The target was the ribonuclease P protein component from an unclassified Nitrospira.

Target sequence: MRSHRDIQAVKDHGRRISTALFNLLACKMDHIPSRVGIIVGRRFGNAVRRNRAKRVFRDLVRDSHSGLVSGSGILVFPKRDVLSSSRTDLLQAWKAALARMSLLRPD

Starting minibinder: NEEEEAEPEEVDYEFYPAGPPPLSPEEAEKLKRKLKEAIKKGNFKELFKLLMEIHDHLDPKELSKAVNALEKFLDEEEQ

Co-folded model of the target and the binder:
Amino acid sequence: MRSHRDIQAVKDHGRRISTALFNLLACKMDHIPSRVGIIVGRRFGNAVRRNRAKRVFRDLVRDSHSGLVSGSGILVFPKRDVLSSSRTDLLQAWKAALARMSLLRPD
Amino acid sequence: NEEEEAEPEEVDYEFYPAGPPPLSPEEAEKLKRKLKEAIKKGNFKELFKLLMEIHDHLDPKELSKAVNALEKFLDEEEQ
């Protein structure tokens, strides 16, 4: 019973996935199209670094938004290591997290 | 130029797509009260839903409190 929670999306509980590069939270919100909030706290770094993290995730979110299921609220919290990660690693982690949370449209 | 960027708030955020539908002032105040209660109780699911719905109606201090509460939840779950 508990093993499916580790792999399955957090659809039932509106829970989270933590990766080395970010935390991802999602919850079902039936009355809206899917929306993603990018949240960078002061512990991340100075204003320049926080703005870079926002810009990096803005591009990821924009590129992936059309592939998201509808009716989901999503929050992503970048971690510091994202600024030193390759784009390939970040993209793989991002897509894997979305898939594990059942946030991607099946195709 | 970039060194002249001010630090606008304690938490930097951006939502995509931009802006949720507007709420009436009466609905916004009602949901703000629910948000404060969710923060006090540590009700993560309610806090998450309310934040996604009313973030445009929160001043920077109210938003920061809600985000800090969510971050505490994330810290606890990582242990």

Every structure and binding outcome described here came from computational prediction, not from measurement.

## Mutant 1

Changing glutamates 77 and 78 to tyrosine, in the binder's fourth helix, was predicted to be neutral. The glutamates had made little contact, while Tyr77 rested against target His13 and Tyr78 hydrogen-bonded to the backbone of target Gly14. These new contacts brought no net gain, so the starting design remained the template.

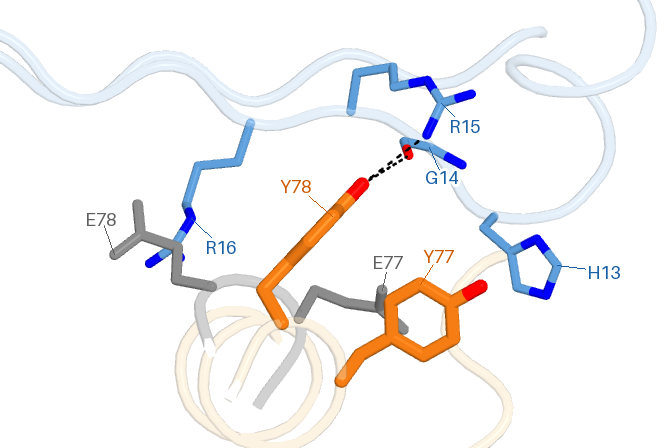
Tyr77 and Tyr78 near target His13 to Arg16, with the old binder overlaid on the new pose (old side chains gray, new ones orange, target residues blue). Throughout, dashed lines are the polar contacts of just the one model drawn; a bond that most other predictions lack is treated as absent in the text.

## Mutant 2

Glutamate 9 to glycine, glutamate 10 to aspartate and glutamate 53 to alanine were together predicted to be harmless. In the binder's loop, Glu10 had packed against target Arg42, which Asp10 and Gly9 only grazed. Ala53, in the third helix, lost a faint contact with target His31. These contacts seemed dispensable, and the template stayed.

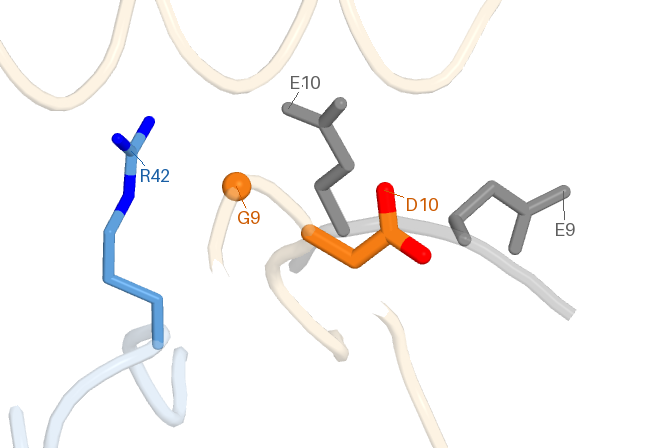
The Gly9 and Asp10 replacements beside target Arg42.

## Mutant 3

With glutamate 14 to lysine and leucine 70 to phenylalanine, the modelled interaction got weaker. Lys14, on the binder's strand, kept the backbone hydrogen bond to target Ile38 but lost the salt bridge to target Arg58. Placing a positive charge near arginine probably hurt, although Phe70 in the fourth helix, newly packed against target Leu25, Leu75 and Phe77, could also have contributed.

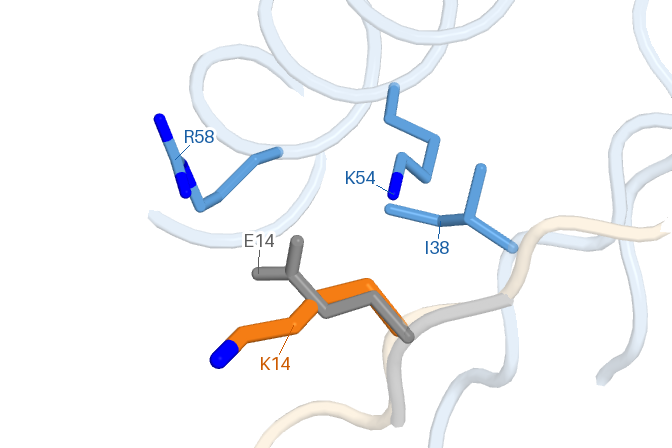
Glutamate 14 to lysine, with target Ile38, Lys54 and Arg58.

## Mutant 4

Lysine 45 to glutamate, aspartate 56 to proline and glutamate 71 to leucine were jointly predicted to be beneficial. In the third helix, Glu45 still touched target Cys27, and position 56 remained out of contact. In the fourth, Leu71 packed against target Leu25, whereas Glu71 had lain against target Phe77. A hydrophobic side chain plausibly suited that patch, and an acid the arginine-rich target, but no replacement was tested alone. This mutant became the template.

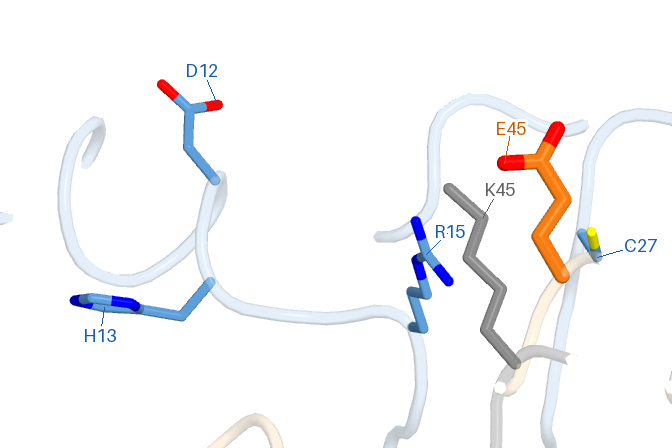
Lysine 45 to glutamate, with target Asp12, His13, Arg15 and Cys27.

## Mutant 5

Glutamate 9 to glycine with tyrosine 16 to tryptophan was predicted to be neutral. Gly9 gave up the hydrogen bond that Glu9 made in this template to the backbone of target Arg42. On the strand, Trp16 reproduced tyrosine's backbone bond to target Val36 and its packing against Val61, Arg62 and His65, suggesting room for either ring. Neither replacement was kept.

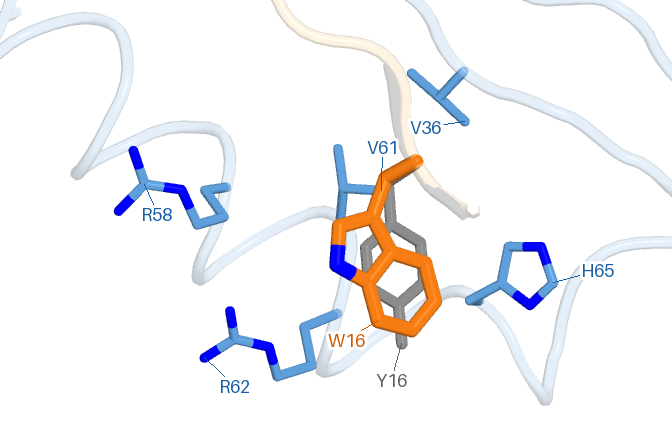
Tyrosine 16 to tryptophan, with target Val36, Arg58, Val61, Arg62 and His65.

## Mutant 6

The combination of glutamate 14 to leucine and leucine 71 to alanine was predicted to be deleterious. Leu14 still packed against target Arg58 but could not form a salt bridge, and the small Ala71 no longer reached target Leu25. The binder's Asp75 and Glu77 also lost salt bridges to target Arg16 and Arg15. Either replacement could have been responsible.

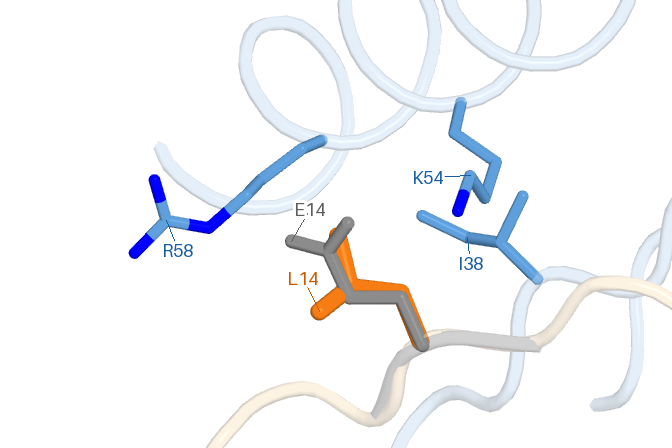
Glutamate 14 to leucine, with target Ile38, Lys54 and Arg58.

## Mutant 7

Valine 11 to asparagine, phenylalanine 15 to lysine and phenylalanine 48 to tryptophan were predicted to be very harmful, leaving no reliable binding mode. On the strand, Val11 had touched target Gly41, and Phe15 had covered target Arg35, Gly37 and Leu75. Phe48, in the third helix, had nestled among target residues including Leu25, Cys27, Ile74 and Leu75. Polar groups or extra bulk may have disrupted this largely nonpolar center.

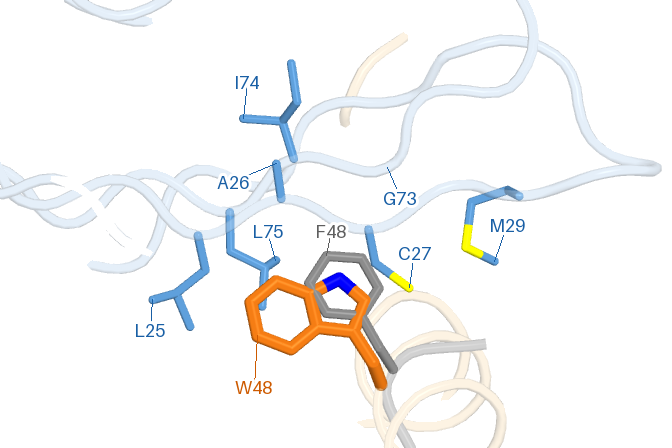
Phenylalanine 48 to tryptophan, overlaid on the earlier pose, with target Leu25 to Cys27, Met29 and Gly73 to Leu75.

## Mutant 8

After phenylalanine 15 to tryptophan and leucine 70 to lysine, the modelled interaction got much weaker, and the binder could not be placed with confidence. Phe15 had packed against target Gly37 and Leu75, while Leu70 only brushed Leu75. The larger ring may not have fitted, or lysine may have disturbed the binder's own hydrophobic packing.

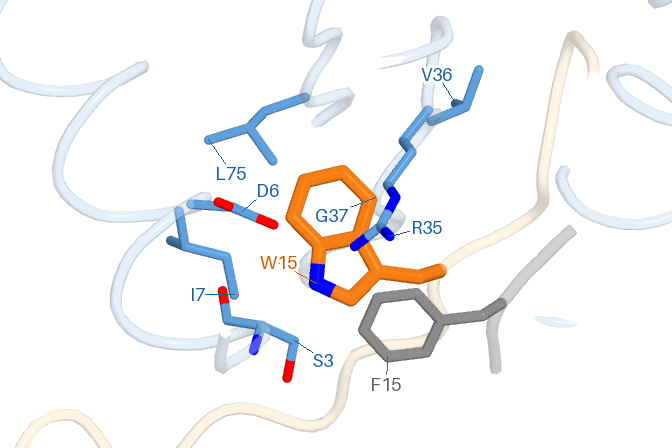
Phenylalanine 15 to tryptophan, with target residues including Arg35, Gly37 and Leu75.

## Mutant 9

Alanine 18 to glycine plus glutamate 78 to valine was predicted to be harmful. Gly18, in a loop, preserved the backbone hydrogen bond to target Arg35. Val78 traded a salt bridge with target Arg16 for packing on His13, and the binder's Glu77 lost its bridge to target Arg15. Lost charge pairing might have mattered, although tyrosines had been tolerated here in the starting design, and glycine's flexibility was another possible cause.

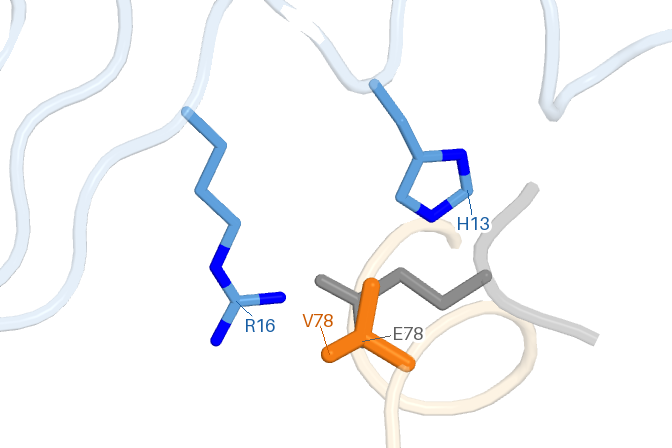
Glutamate 78 to valine near target His13 and Arg16, with the old binder overlaid on the new pose.

## Mutant 10

Alanine 6 to isoleucine and glutamate 14 to aspartate were predicted to be harmless. Position 6, in the first helix, stayed clear of the target. Asp14 packed less against target Arg58 but retained the salt bridge. Alongside the lysine and leucine mutants, this suggested that charge mattered more than length. The template was unchanged.

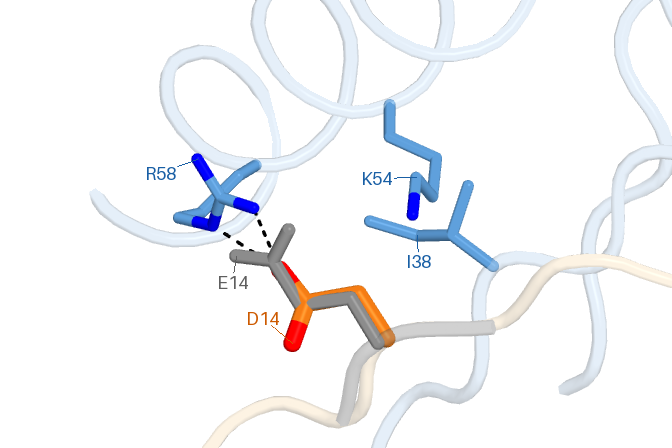
Glutamate 14 to aspartate, with target Ile38, Lys54 and Arg58.

## Mutant 11

Alanine 18 to methionine with leucine 51 to lysine was predicted to be strongly deleterious, and no dependable complex emerged. Ala18 had bonded to target Arg35 through its backbone, while Leu51, in the third helix, only skimmed target Leu75. Such modest contacts did not explain the loss. Lysine may have destabilized the binder's core, or methionine crowded the loop.

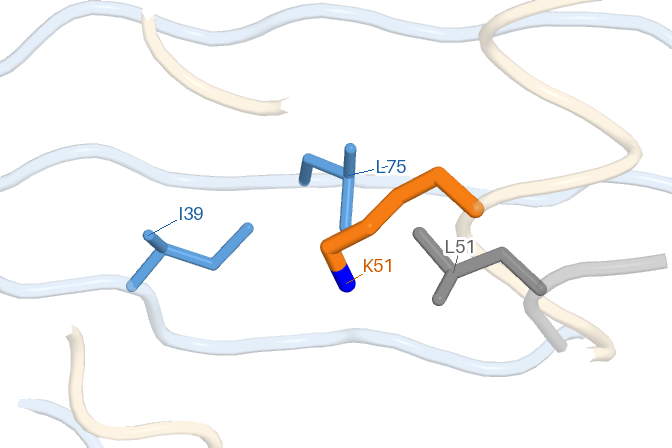
Leucine 51 to lysine, with target Ile39 and Leu75.

## Mutant 12

The modelled interaction weakened with glutamate 9 to aspartate and methionine 52 to leucine. Asp9 lost the backbone bond to target Arg42. Leu52, in the third helix, still touched target Met29, Gly73 and Leu75 but no longer Arg35, and the binder's Phe15 slipped off Leu75. Since position 9 had tolerated glycine, replacing the flexible methionine with branched leucine seemed the likelier cause.

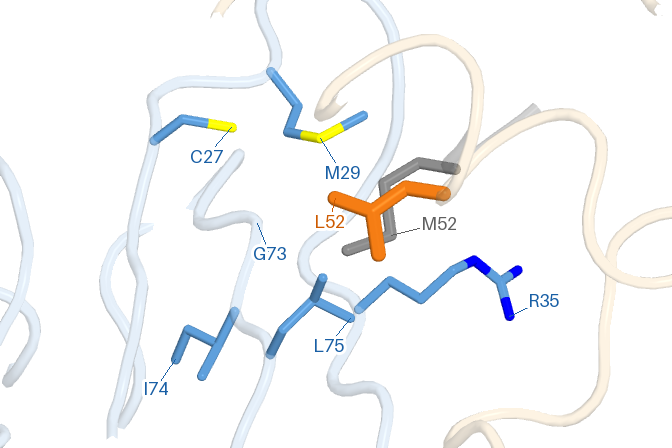
Methionine 52 to leucine, with target residues including Met29, Arg35, Gly73 and Leu75.

## Mutant 13

Proline 20 to arginine and leucine 63 to glutamine were predicted to be very harmful. Pro20, in a loop, had only grazed target Arg35, as had Leu63, in the fourth helix, target Ile39. Neither new residue made steady contact. These small changes hardly explained the outcome, though reduced loop rigidity, charge repulsion or poorer internal packing could have.

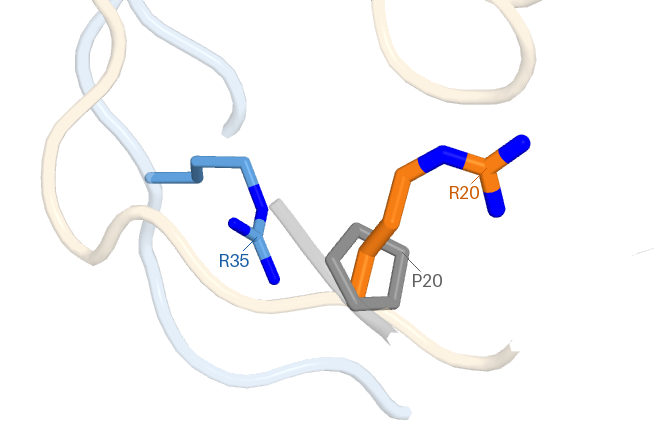
Proline 20 to arginine beside target Arg35.

## Mutant 14

Glutamate 7 to tyrosine and lysine 49 to threonine were predicted to be helpful. Position 7, in the first helix, made no steady contact either way. In the third helix, Lys49 had touched target Met29, whereas Thr49 packed against target Ile32. The binder's Glu53 also reached Ile32, and its Glu45 gained a salt bridge to target Arg15. A shorter, uncharged residue may have let the helix settle better, though neither replacement was isolated. Both entered the template.

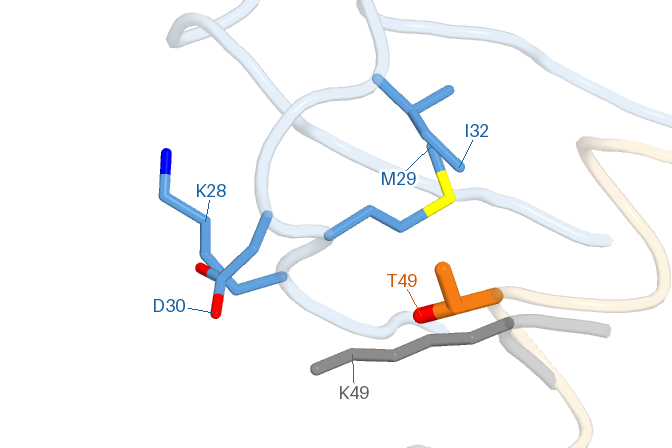
Lysine 49 to threonine, with target Lys28, Met29, Asp30 and Ile32.

## Mutant 15

Alanine 6 to glutamate with tyrosine 16 to tryptophan was predicted to be neutral. Glu6 did not engage the target, and Trp16 again matched tyrosine's contacts. The binder's Tyr7 now touched target Gly41 and Phe77, without evident benefit, so the template stood.

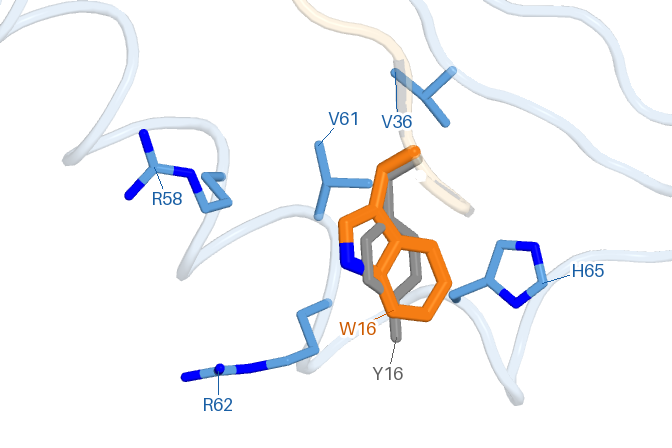
Tyrosine 16 to tryptophan, with target Val36, Arg58, Val61, Arg62 and His65.

## Mutant 16

Tyrosine 16 to histidine and histidine 55 to aspartate weakened the modelled interaction. His16 kept its backbone bond and its contact with target Val61, but touched Ile38 and Arg58 in place of Arg62 and His65. Asp55, in the third helix, lost a slight contact with target Arg35. The smaller, more polar ring may have filled its site poorly, though Asp55 could have shared the blame.

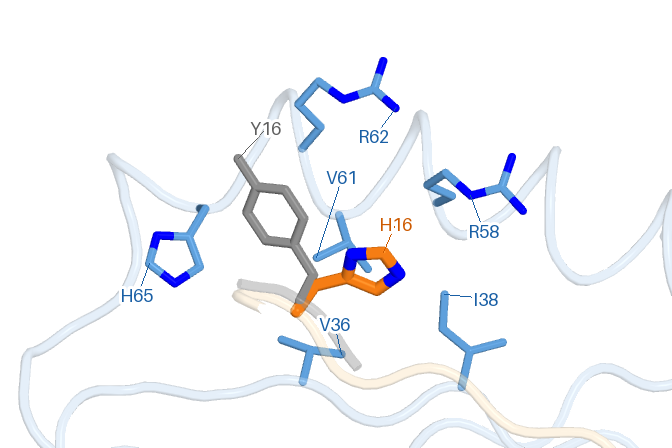
Tyrosine 16 to histidine, with target Val36, Ile38, Arg58, Val61, Arg62 and His65.

## The final design

Mutant 14 was the best overall, predicted to bind far better than the start through a confidently modelled interface. It carried Tyr7, Glu45, Thr49, Pro56 and Leu71.

Final sequence: NEEEEAYPEEVDYEFYPAGPPPLSPEEAEKLKRKLKEAIKKGNFEELFTLLMEIHPHLDPKELSKAVNALLKFLDEEEQ

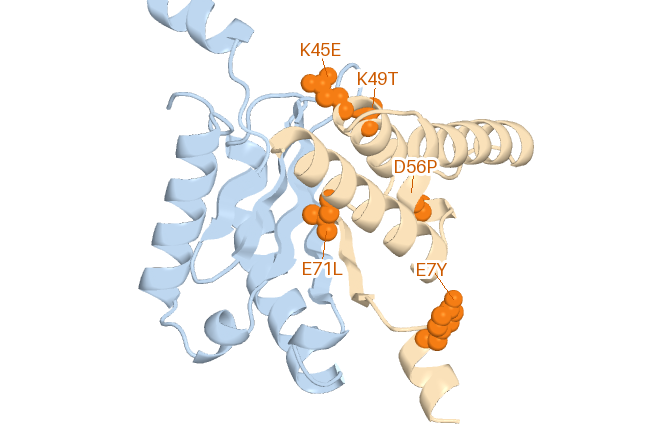
The final complex, with the target pale blue, the binder pale orange and the replaced side chains as orange spheres.

The predictions favored a binder strand pairing through the backbones of residues 12, 14 and 16 with target Val40, Ile38 and Val36. Along it, Asp12 faced target Arg50, an acid at 14 met target Arg58, and tyrosine or tryptophan at 16 lay against target Val61, Arg62 and His65. The binder's Phe15, Phe44, Phe48, Met52, Leu71 and Leu74 supplied hydrophobic cover around target Leu25, Cys27 and Leu75, while its acids at 45, 75, 77 and 78 paired with target Arg15 and Arg16.

Judging from mutants with combined replacements, the predictions argued against removing the charge at binder position 14, shrinking 16 or 71, or altering Phe15, Phe48 and Met52. They also disfavored polar or charged residues in place of Pro20, Leu51, Leu63 and Leu70, even though these scarcely touched the target.